Designing a minibinder against an addiction module antidote protein

The target is the addiction module antidote protein from Cysteiniphilum.

Target sequence: MNKNIEQNTTDYHAHLIQSLHDKEEAVAYLEVALEEYENDGDSQAFMLALKNIVEAQGGVGSLSKKTGLDRAHLYRVLSSKGNPRFITLGNILKALGFKLSVNSV

Starting binder sequence: NTALKEFFILVRFLAKKIKKEGGELDPVTADSNGIKRIRQEARDIYKYFESDFDDEESDFLDKALKDPESFIKFLEELAKQ

Modelled complex:
């Protein structure tokens, strides 16, 4: 793979993570990811979006402390293959300072 | 394809930032520096996922990102979702 391509992709990810330090930006990003999930039911992209937010908001170590879940469990849950129970997802969102809400269509 | 979905998520996120800052997108009078930066960010995202796209997906994205006019049109289509 071209060295410049690898460097550009690293720069992109760093820029994204920096944007997501802002909690309002993180909420906006997660809302878009949730809308895409609502359209097609594919949780993989949603779980990756959540992982990026966790990385920006203190990382898995901080999340482990706040939720009481061990790090290995959180890494597995936050992977694109993750399928957390609803209560686990709720605890993660609460630890990040987010609140679930429901709107009629 | 997870990579394509992540690309759409990120570009929709970027498009919402422009709309929030300036209201409705204006293809002619939208902040051209903002549009140029968002298009460059979308091209960086495209390169980040490039190896995960098939030929049909790559052709579509190449056309959407080829110039600012095509990109504004692409953003307008995404905003309709």
């Amino acid at each position: 793979m071209n060295k410049n391509i690898e460097q550009n992709t690293t720069d992109y990810h760093a820029h994204l993570i920096q944007s997501l330090h802002d909690k309002e930006e993180a909420v906006a990003y997660l809302e878009v990811a949730l809308e895409e999930y609502e359209n097609d039911g594919d949780s993989q992209a949603f779980m990756l979006a959540l992982k990026n937010i966790v990385e920006a908001q203190g990382g898995v170590g901080s999340l482990s402390k706040k939720t009481g879940l061990d790090r290995a469990h959180l890494y597995r849950v936050l992977s694109s293959k993750g399928n957390p129970r609803f209560i686990t997802l709720g605890n993660i969102l609460k630890a990040l300072g987010f609140k679930l809400s429901v709107n009629s269509v | 394809n997870t990579a394509l979905k992540e690309f759409f998520i990120l570009v929709r996120f970027l498009a919402k930032k422009i709309k929030k800052e300036g209201g409705e997108l204006d293809p002619v009078t939208a902040d051209s520096n903002g549009i140029k930066r968002i298009r460059q960010e979308a091209r960086d995202i495209y390169k980040y996922f490039e190896s995960d796209f098939d030929d049909e997906e790559s052709d579509f994205l190449d056309k959407a990102l080829k110039d600012p006019e095509s990109f504004i049109k692409f953003l307008e289509e995404l905003a309709k979702q």

All structures and binding effects described here are computed, and none is measured.

1. Q: What happens with K16R and E21N, both in the binder's first helix? A: Predicted binding is essentially unchanged. Like the lysine before it, Arg16 lies against target Val32 and forms a salt bridge with target Glu35, while position 21 makes no lasting contact in either form. Binder Arg37 gains a hydrogen bond to target His15, but the starting design remains the reference.

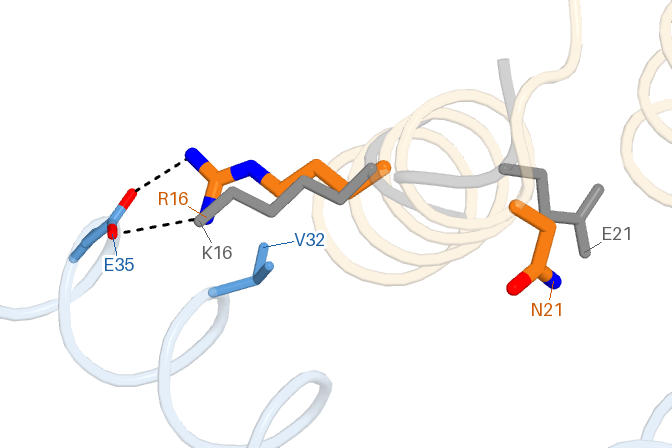
K16R and E21N with target Val32 and Glu35, showing old side chains in gray, new ones in orange and target residues in blue. Throughout, dashed lines are the polar contacts of just the one model drawn; the text counts only contacts that most of the models share.

2. Q: How does F13Y, which adds a hydroxyl to a ring in the first helix, fare? A: The edit is predicted to be tolerated, with no clear gain. Tyr13 keeps the phenylalanine's packing against target Glu25, Ala28 and Tyr29 and adds a hydrogen bond to Glu25. An exposed hydrogen bond may do little more than replace one to water. The reference keeps Phe13.

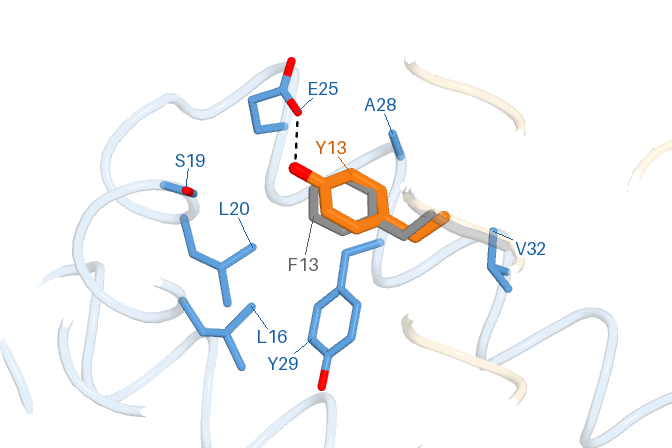
F13Y among target residues including Glu25, Ala28 and Tyr29.

3. Q: What about I45K and E50D in the second helix? A: This candidate is predicted to bind more weakly, and its placement on the target is uncertain. Binder Ile45 rests against target Tyr12 in the reference, whereas Glu50 has no stable partner. A long, charged lysine may suit that aromatic neighbor poorly, though the edits cannot be judged separately. Neither is kept.

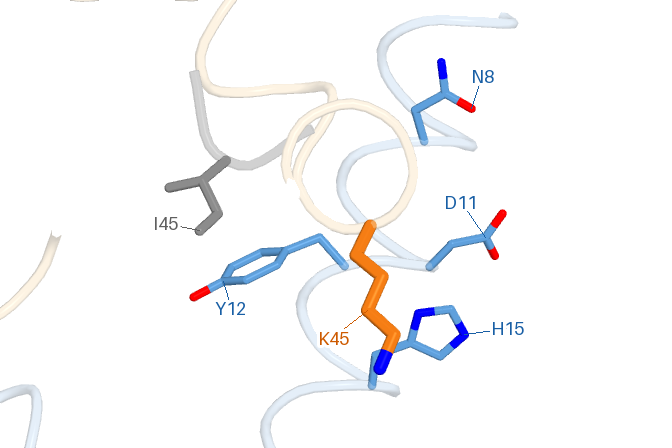
I45K laid onto the earlier design's pose, near target Asn8, Asp11, Tyr12 and His15.

4. Q: What comes of pairing K20R in the first helix with D44A in the second? A: The pair is predicted to be advantageous. Binder Lys20 only grazes target Glu24, but Arg20 forms a salt bridge with target Glu25, plausibly helped by its longer reach and broad charged tip. Position 44 has no lasting contact either way, although alanine favors helices and could also contribute. This candidate becomes the reference.

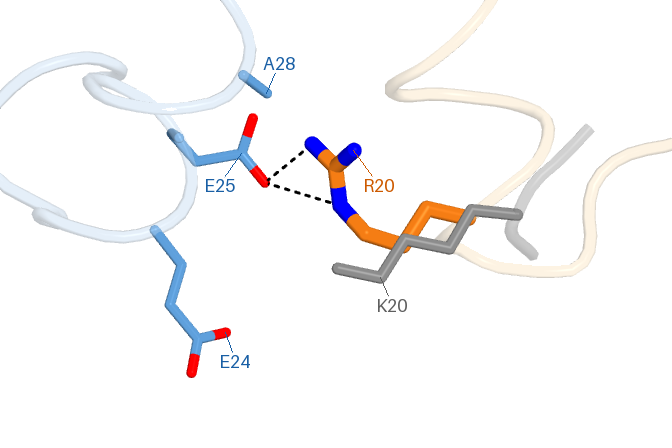
K20R beside target Glu24, Glu25 and Ala28.

5. Q: How does the second helix respond to K47F? A: The candidate is predicted to bind more weakly. Binder Lys47 just brushes target Thr9, and Phe47 only skims Thr9 and Ile5. These marginal contacts do not explain the decline, though a largely exposed hydrophobic ring is one possible cost. Lys47 stays.

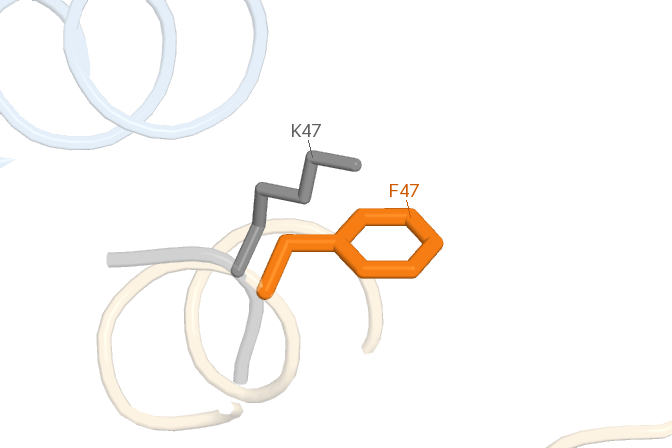
K47F, with no target residue close enough to be drawn.

6. Q: What does R20N do in the first helix? A: It is predicted to be damaging. The short, neutral Asn20 loses the salt bridge to target Glu25 and finds no replacement. Elsewhere, binder Lys17 gains a hydrogen bond to target Ser19, and binder Ile9 loses contact with target Ala45. This single edit supports the inference that a long, positive side chain is useful here, and the reference retains Arg20.

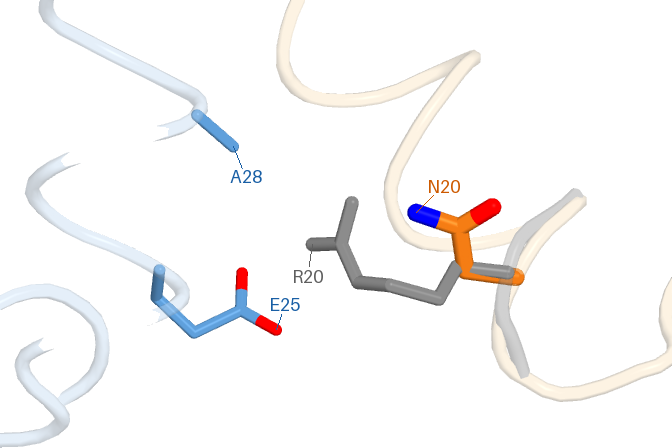
R20N near target Glu25 and Ala28.

7. Q: Does E6M, early in the first helix, change anything? A: It is predicted to be tolerated, leaving binding about level. Binder Glu6 lies against target Leu48, and Met6 touches both Leu48 and Ala45, a nonpolar surface suited to methionine. Binder Ala44 also meets target Asn8, but binder Ile9 loses target Ala45, so gains and losses may cancel. The edit is not adopted here.

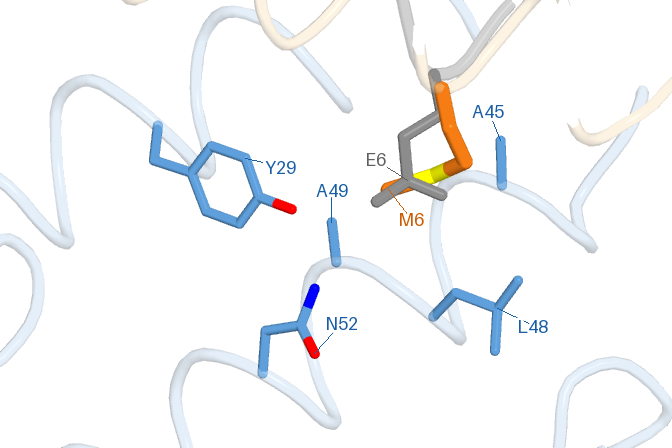
E6M with target Tyr29, Ala45, Leu48, Ala49 and Asn52.

8. Q: What follows from I45A in the second helix? A: This candidate is predicted to bind more tightly and becomes the reference. Binder Ala45 still packs against target Tyr12, as the isoleucine does, while binder Leu10 loses its contacts with target Leu16 and Tyr29. The contacts alone do not explain the gain. A small, helix-favoring residue may sit more comfortably beside Tyr12, which would also fit the poor showing of the Lys45 candidate.

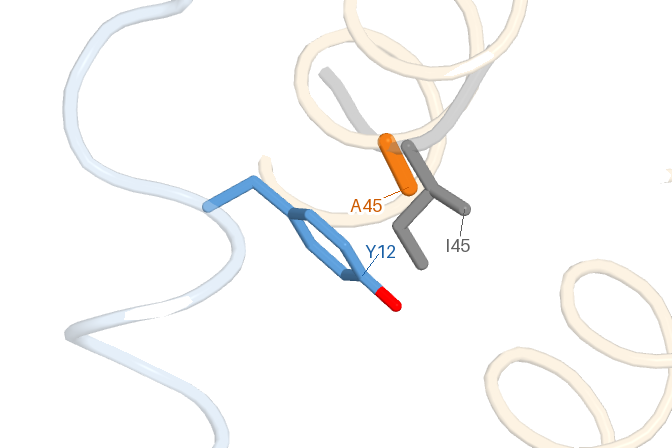
I45A next to target Tyr12.

9. Q: How does F13Y perform on the present reference? A: Again it is predicted to be neutral. Binder Tyr13 covers target Glu25, Ala28 and Tyr29 and donates a hydrogen bond to Glu25, just as before. The same result in both backgrounds suggests that the shared ring matters more than the hydroxyl. Phe13 remains.

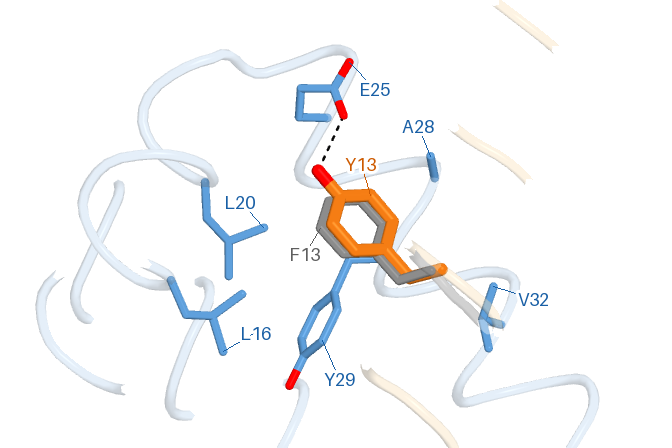
F13Y with target Leu16, Leu20, Glu25, Ala28, Tyr29 and Val32.

10. Q: What happens when E6M is combined with L10D, one helical turn away? A: Together they are predicted to be advantageous, and both enter the reference. Met6 extends the glutamate's contact with target Leu48 to Ala45 and Ala49. Where Leu10 simply rests on target Tyr12, Asp10 hydrogen-bonds to target Tyr12 and Tyr29 and packs against Tyr12 and Leu16. Binder Phe13 and Lys17 also reach target Ser19, and binder Ala44 reaches Tyr12. A carboxylate is a good partner for tyrosine hydroxyls, and the earlier neutral result for E6M points toward Asp10, but the background differs and the edits may cooperate.

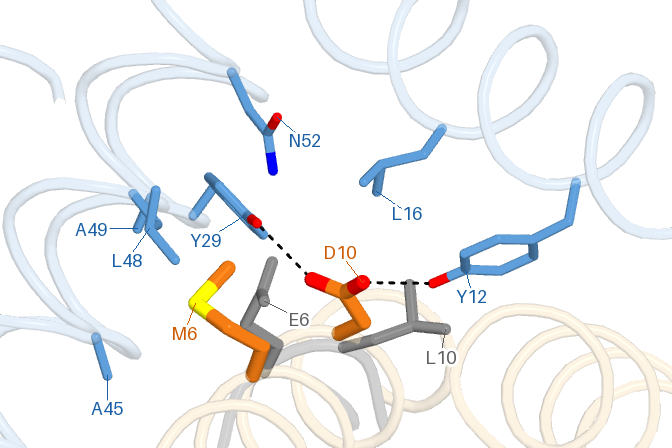
E6M and L10D with target Tyr12, Leu16, Tyr29, Ala45, Leu48 and Ala49.

11. Q: What is the effect of D10M in the first helix with Y48L in the second? A: The candidate is predicted to bind far more weakly and is set aside. Met10 still touches target Tyr12 but loses the hydrogen bonds to Tyr12 and Tyr29, along with the Leu16 contact. Binder Tyr48 packs against target Thr9, Tyr12 and His13 and hydrogen-bonds to His13, whereas Leu48 reaches only Tyr12. Binder Ala44 also leaves Tyr12. Both edits remove polar partners for the target, so either could underlie the drop.

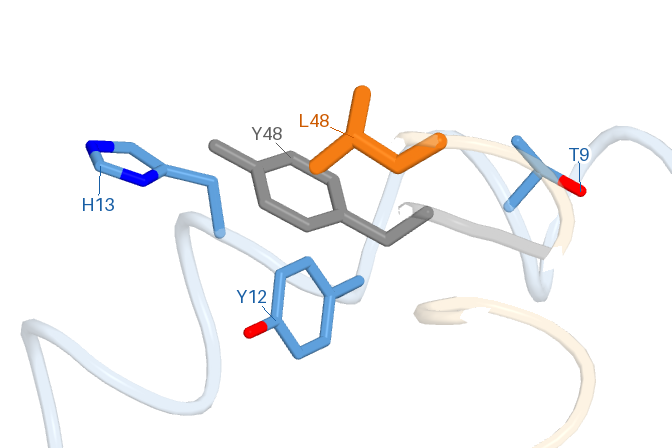
Y48L beside target Thr9, Tyr12 and His13.

12. Q: How do L14A in the first helix and Y48D in the second turn out? A: They are predicted to be severely damaging. Binder Leu14 packs against target Tyr12, which Ala14 hardly reaches, and Asp48 keeps none of the tyrosine's contacts. Binder Asp10 also loses target Leu16, and binder Glu41 loses a hydrogen bond to target His15. Shrinking both side chains probably strips away much of the packing around Tyr12. The reference stands.

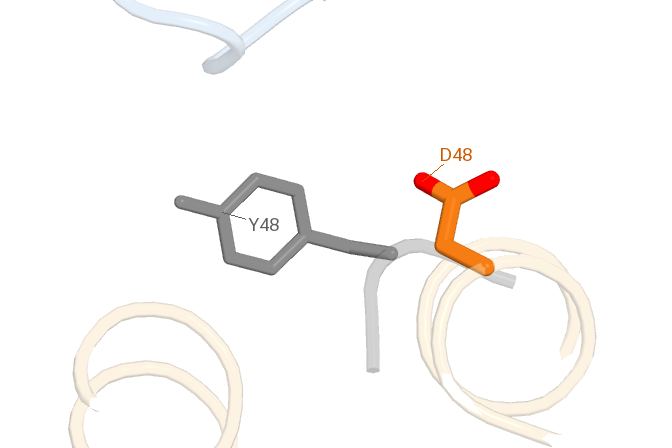
Y48D, with the old binder laid onto the new pose and no target residue close enough to be drawn.

13. Q: And R20A together with Y48F? A: This candidate is predicted to bind more weakly. Ala20 gives up the salt bridge to target Glu25. Phe48 preserves packing against target Tyr12 and His13 but loses the Thr9 contact and the hydrogen bond to His13, while binder Asp10 loses target Leu16. Since removing Arg20 is already unfavorable in R20N, the decline says little about the tyrosine hydroxyl itself. Neither edit is carried forward.

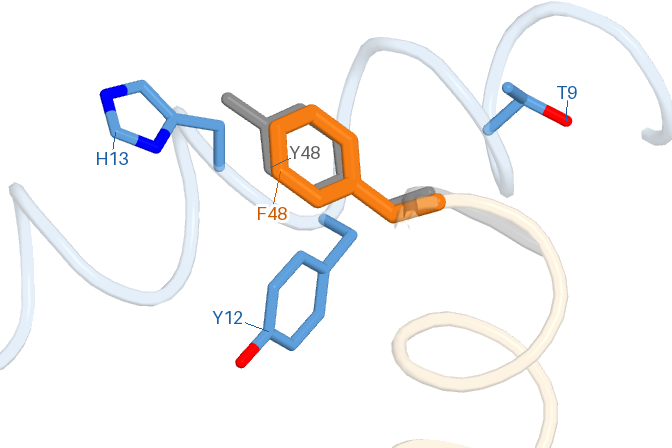
Y48F with target Thr9, Tyr12 and His13.

14. Q: What do K5M and R12E, both in the first helix, bring? A: Binding is predicted to be much weaker, with no reliable bound arrangement. In the reference, binder Lys5 forms a salt bridge with target Asp40, and binder Arg12 lies on target Val32 while pairing with Glu35 and Glu36. Removing one positive charge and reversing another probably turns attraction to this acidic stretch into repulsion. Both edits are dropped.

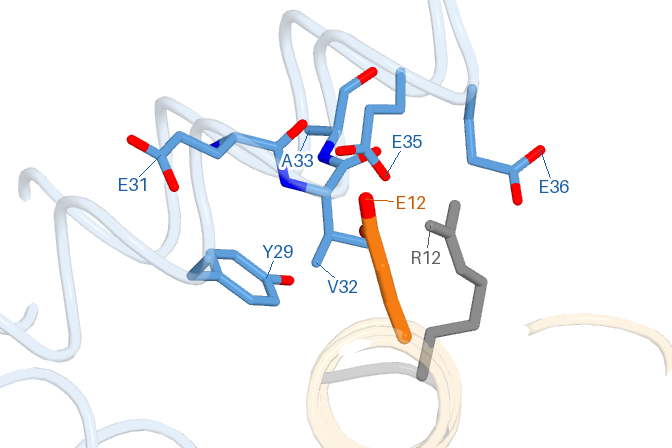
R12E laid onto the earlier design's pose, near target Val32, Glu35 and Glu36.

15. Q: What about R12K with I18F, in the same helix? A: The candidate is predicted to bind more tightly and becomes the reference. Lys12 keeps the Val32 contact and the Glu36 salt bridge on the target, adds packing against Glu36 and gives up the bridge to Glu35. Position 18 has no stable target contact before or after. Binder Asp10, Lys17 and Tyr48 lose contact with target Leu16, Ser19 and Thr9, respectively. These changes offer no clear explanation for the gain, which cannot be assigned to either edit.

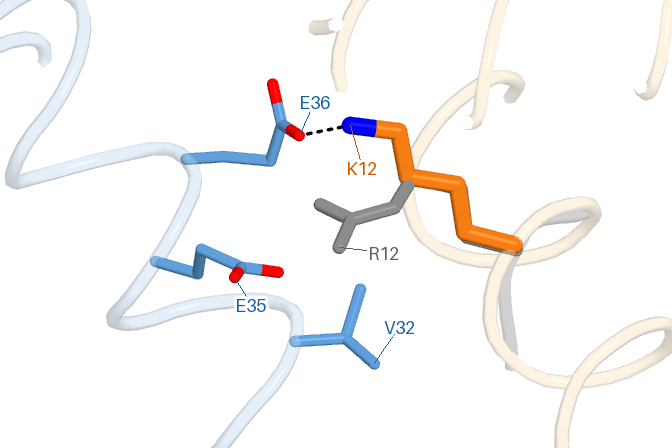
R12K with target Val32, Glu35 and Glu36.

16. Q: Does F60E in the third helix make a difference? A: It is predicted to be tolerated, with no appreciable change. Neither Phe60 nor Glu60 has a lasting contact with the target, which may be why such a sharp change in chemistry matters so little. The reference keeps Phe60.

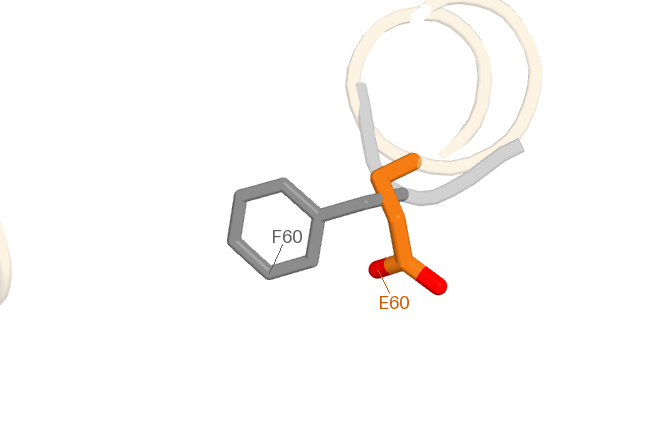
F60E, with no target residue near enough to be shown.

17. Q: How does D10S fare alongside Y48L? A: The pair is predicted to be damaging and is not kept. Ser10 retains a hydrogen bond to target Tyr12 but loses the packing there and the bond to target Tyr29. Leu48 touches Tyr12 but, unlike the tyrosine, misses target His13. The decline is milder than with D10M and Y48L, hinting that a hydrogen bond from position 10 helps, although the references differ.

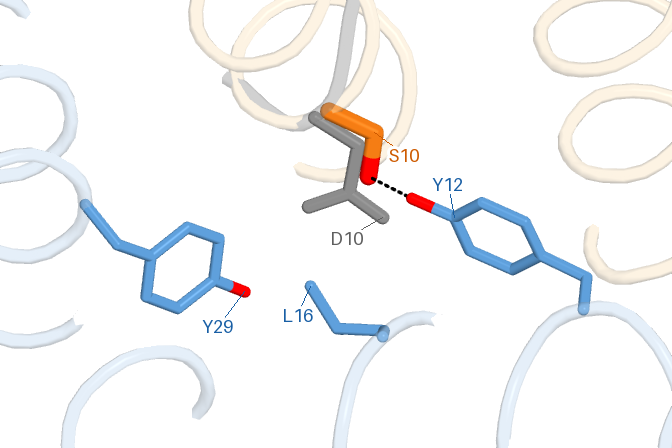
D10S near target Tyr12, Leu16 and Tyr29.

18. Q: What results from I9K in the first helix and Q81A at the binder's C-terminus? A: This candidate is predicted to bind far more weakly, so the reference holds. Ile9 nestles against target Tyr29, Val32, Ala33 and Glu36. Lys9 loses Tyr29 and picks up target Ala49, with no salt bridge to Glu36. Position 81 only brushes target Asn39 in either form. Placing a charge in a mostly nonpolar site is the likelier cause, though it is not tested alone.

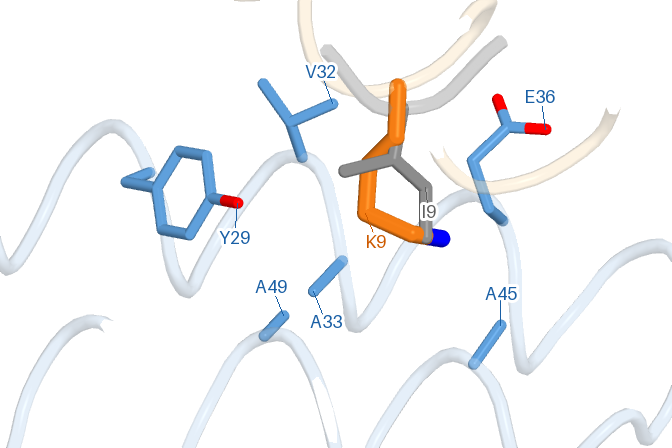
I9K with target Tyr29, Val32, Ala33, Glu36, Ala45 and Ala49.

The best design overall is candidate 15, which carries E6M, L10D, R12K, I18F, K20R, D44A and I45A. It is predicted to bind far more tightly than the starting design, with a confidently modelled interface.

Final binder sequence: NTALKMFFIDVKFLAKKFKREGGELDPVTADSNGIKRIRQEARAAYKYFESDFDDEESDFLDKALKDPESFIKFLEELAKQ

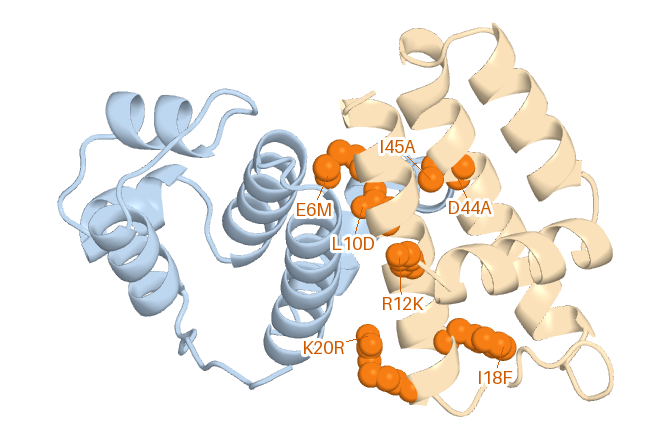
The final complex, with the target in pale blue, the binder in pale orange and side chains that differ from the start as orange spheres.

What does this target want from a binder? The predictions favor a first helix with a nonpolar center: Ile9 against target Tyr29, Val32 and Ala33, an aromatic ring at position 13 over target Ala28 and Tyr29, and Met6 toward target Ala45, Leu48 and Ala49. Within that surface they favor Asp10, which hydrogen-bonds to target Tyr12 and Tyr29.

Along the edge, the modelled interface matches positive charges to the target's acids: binder Lys5 with Asp40, Lys12 with Glu36, lysine or arginine at 16 with Glu35, and Arg20 with Glu25. On the second helix, the favored arrangement is a small Ala45 beside target Tyr12 and a large Tyr48 spanning target Tyr12 and His13.

The predictions argue against a short, neutral residue at binder position 20 and phenylalanine at 47. With less certainty, because the edits come in pairs, they also disfavor lysine at 9 or 45, losing the positive charges at 5 and 12, replacing Asp10 with methionine or serine, and shrinking Leu14 or Tyr48.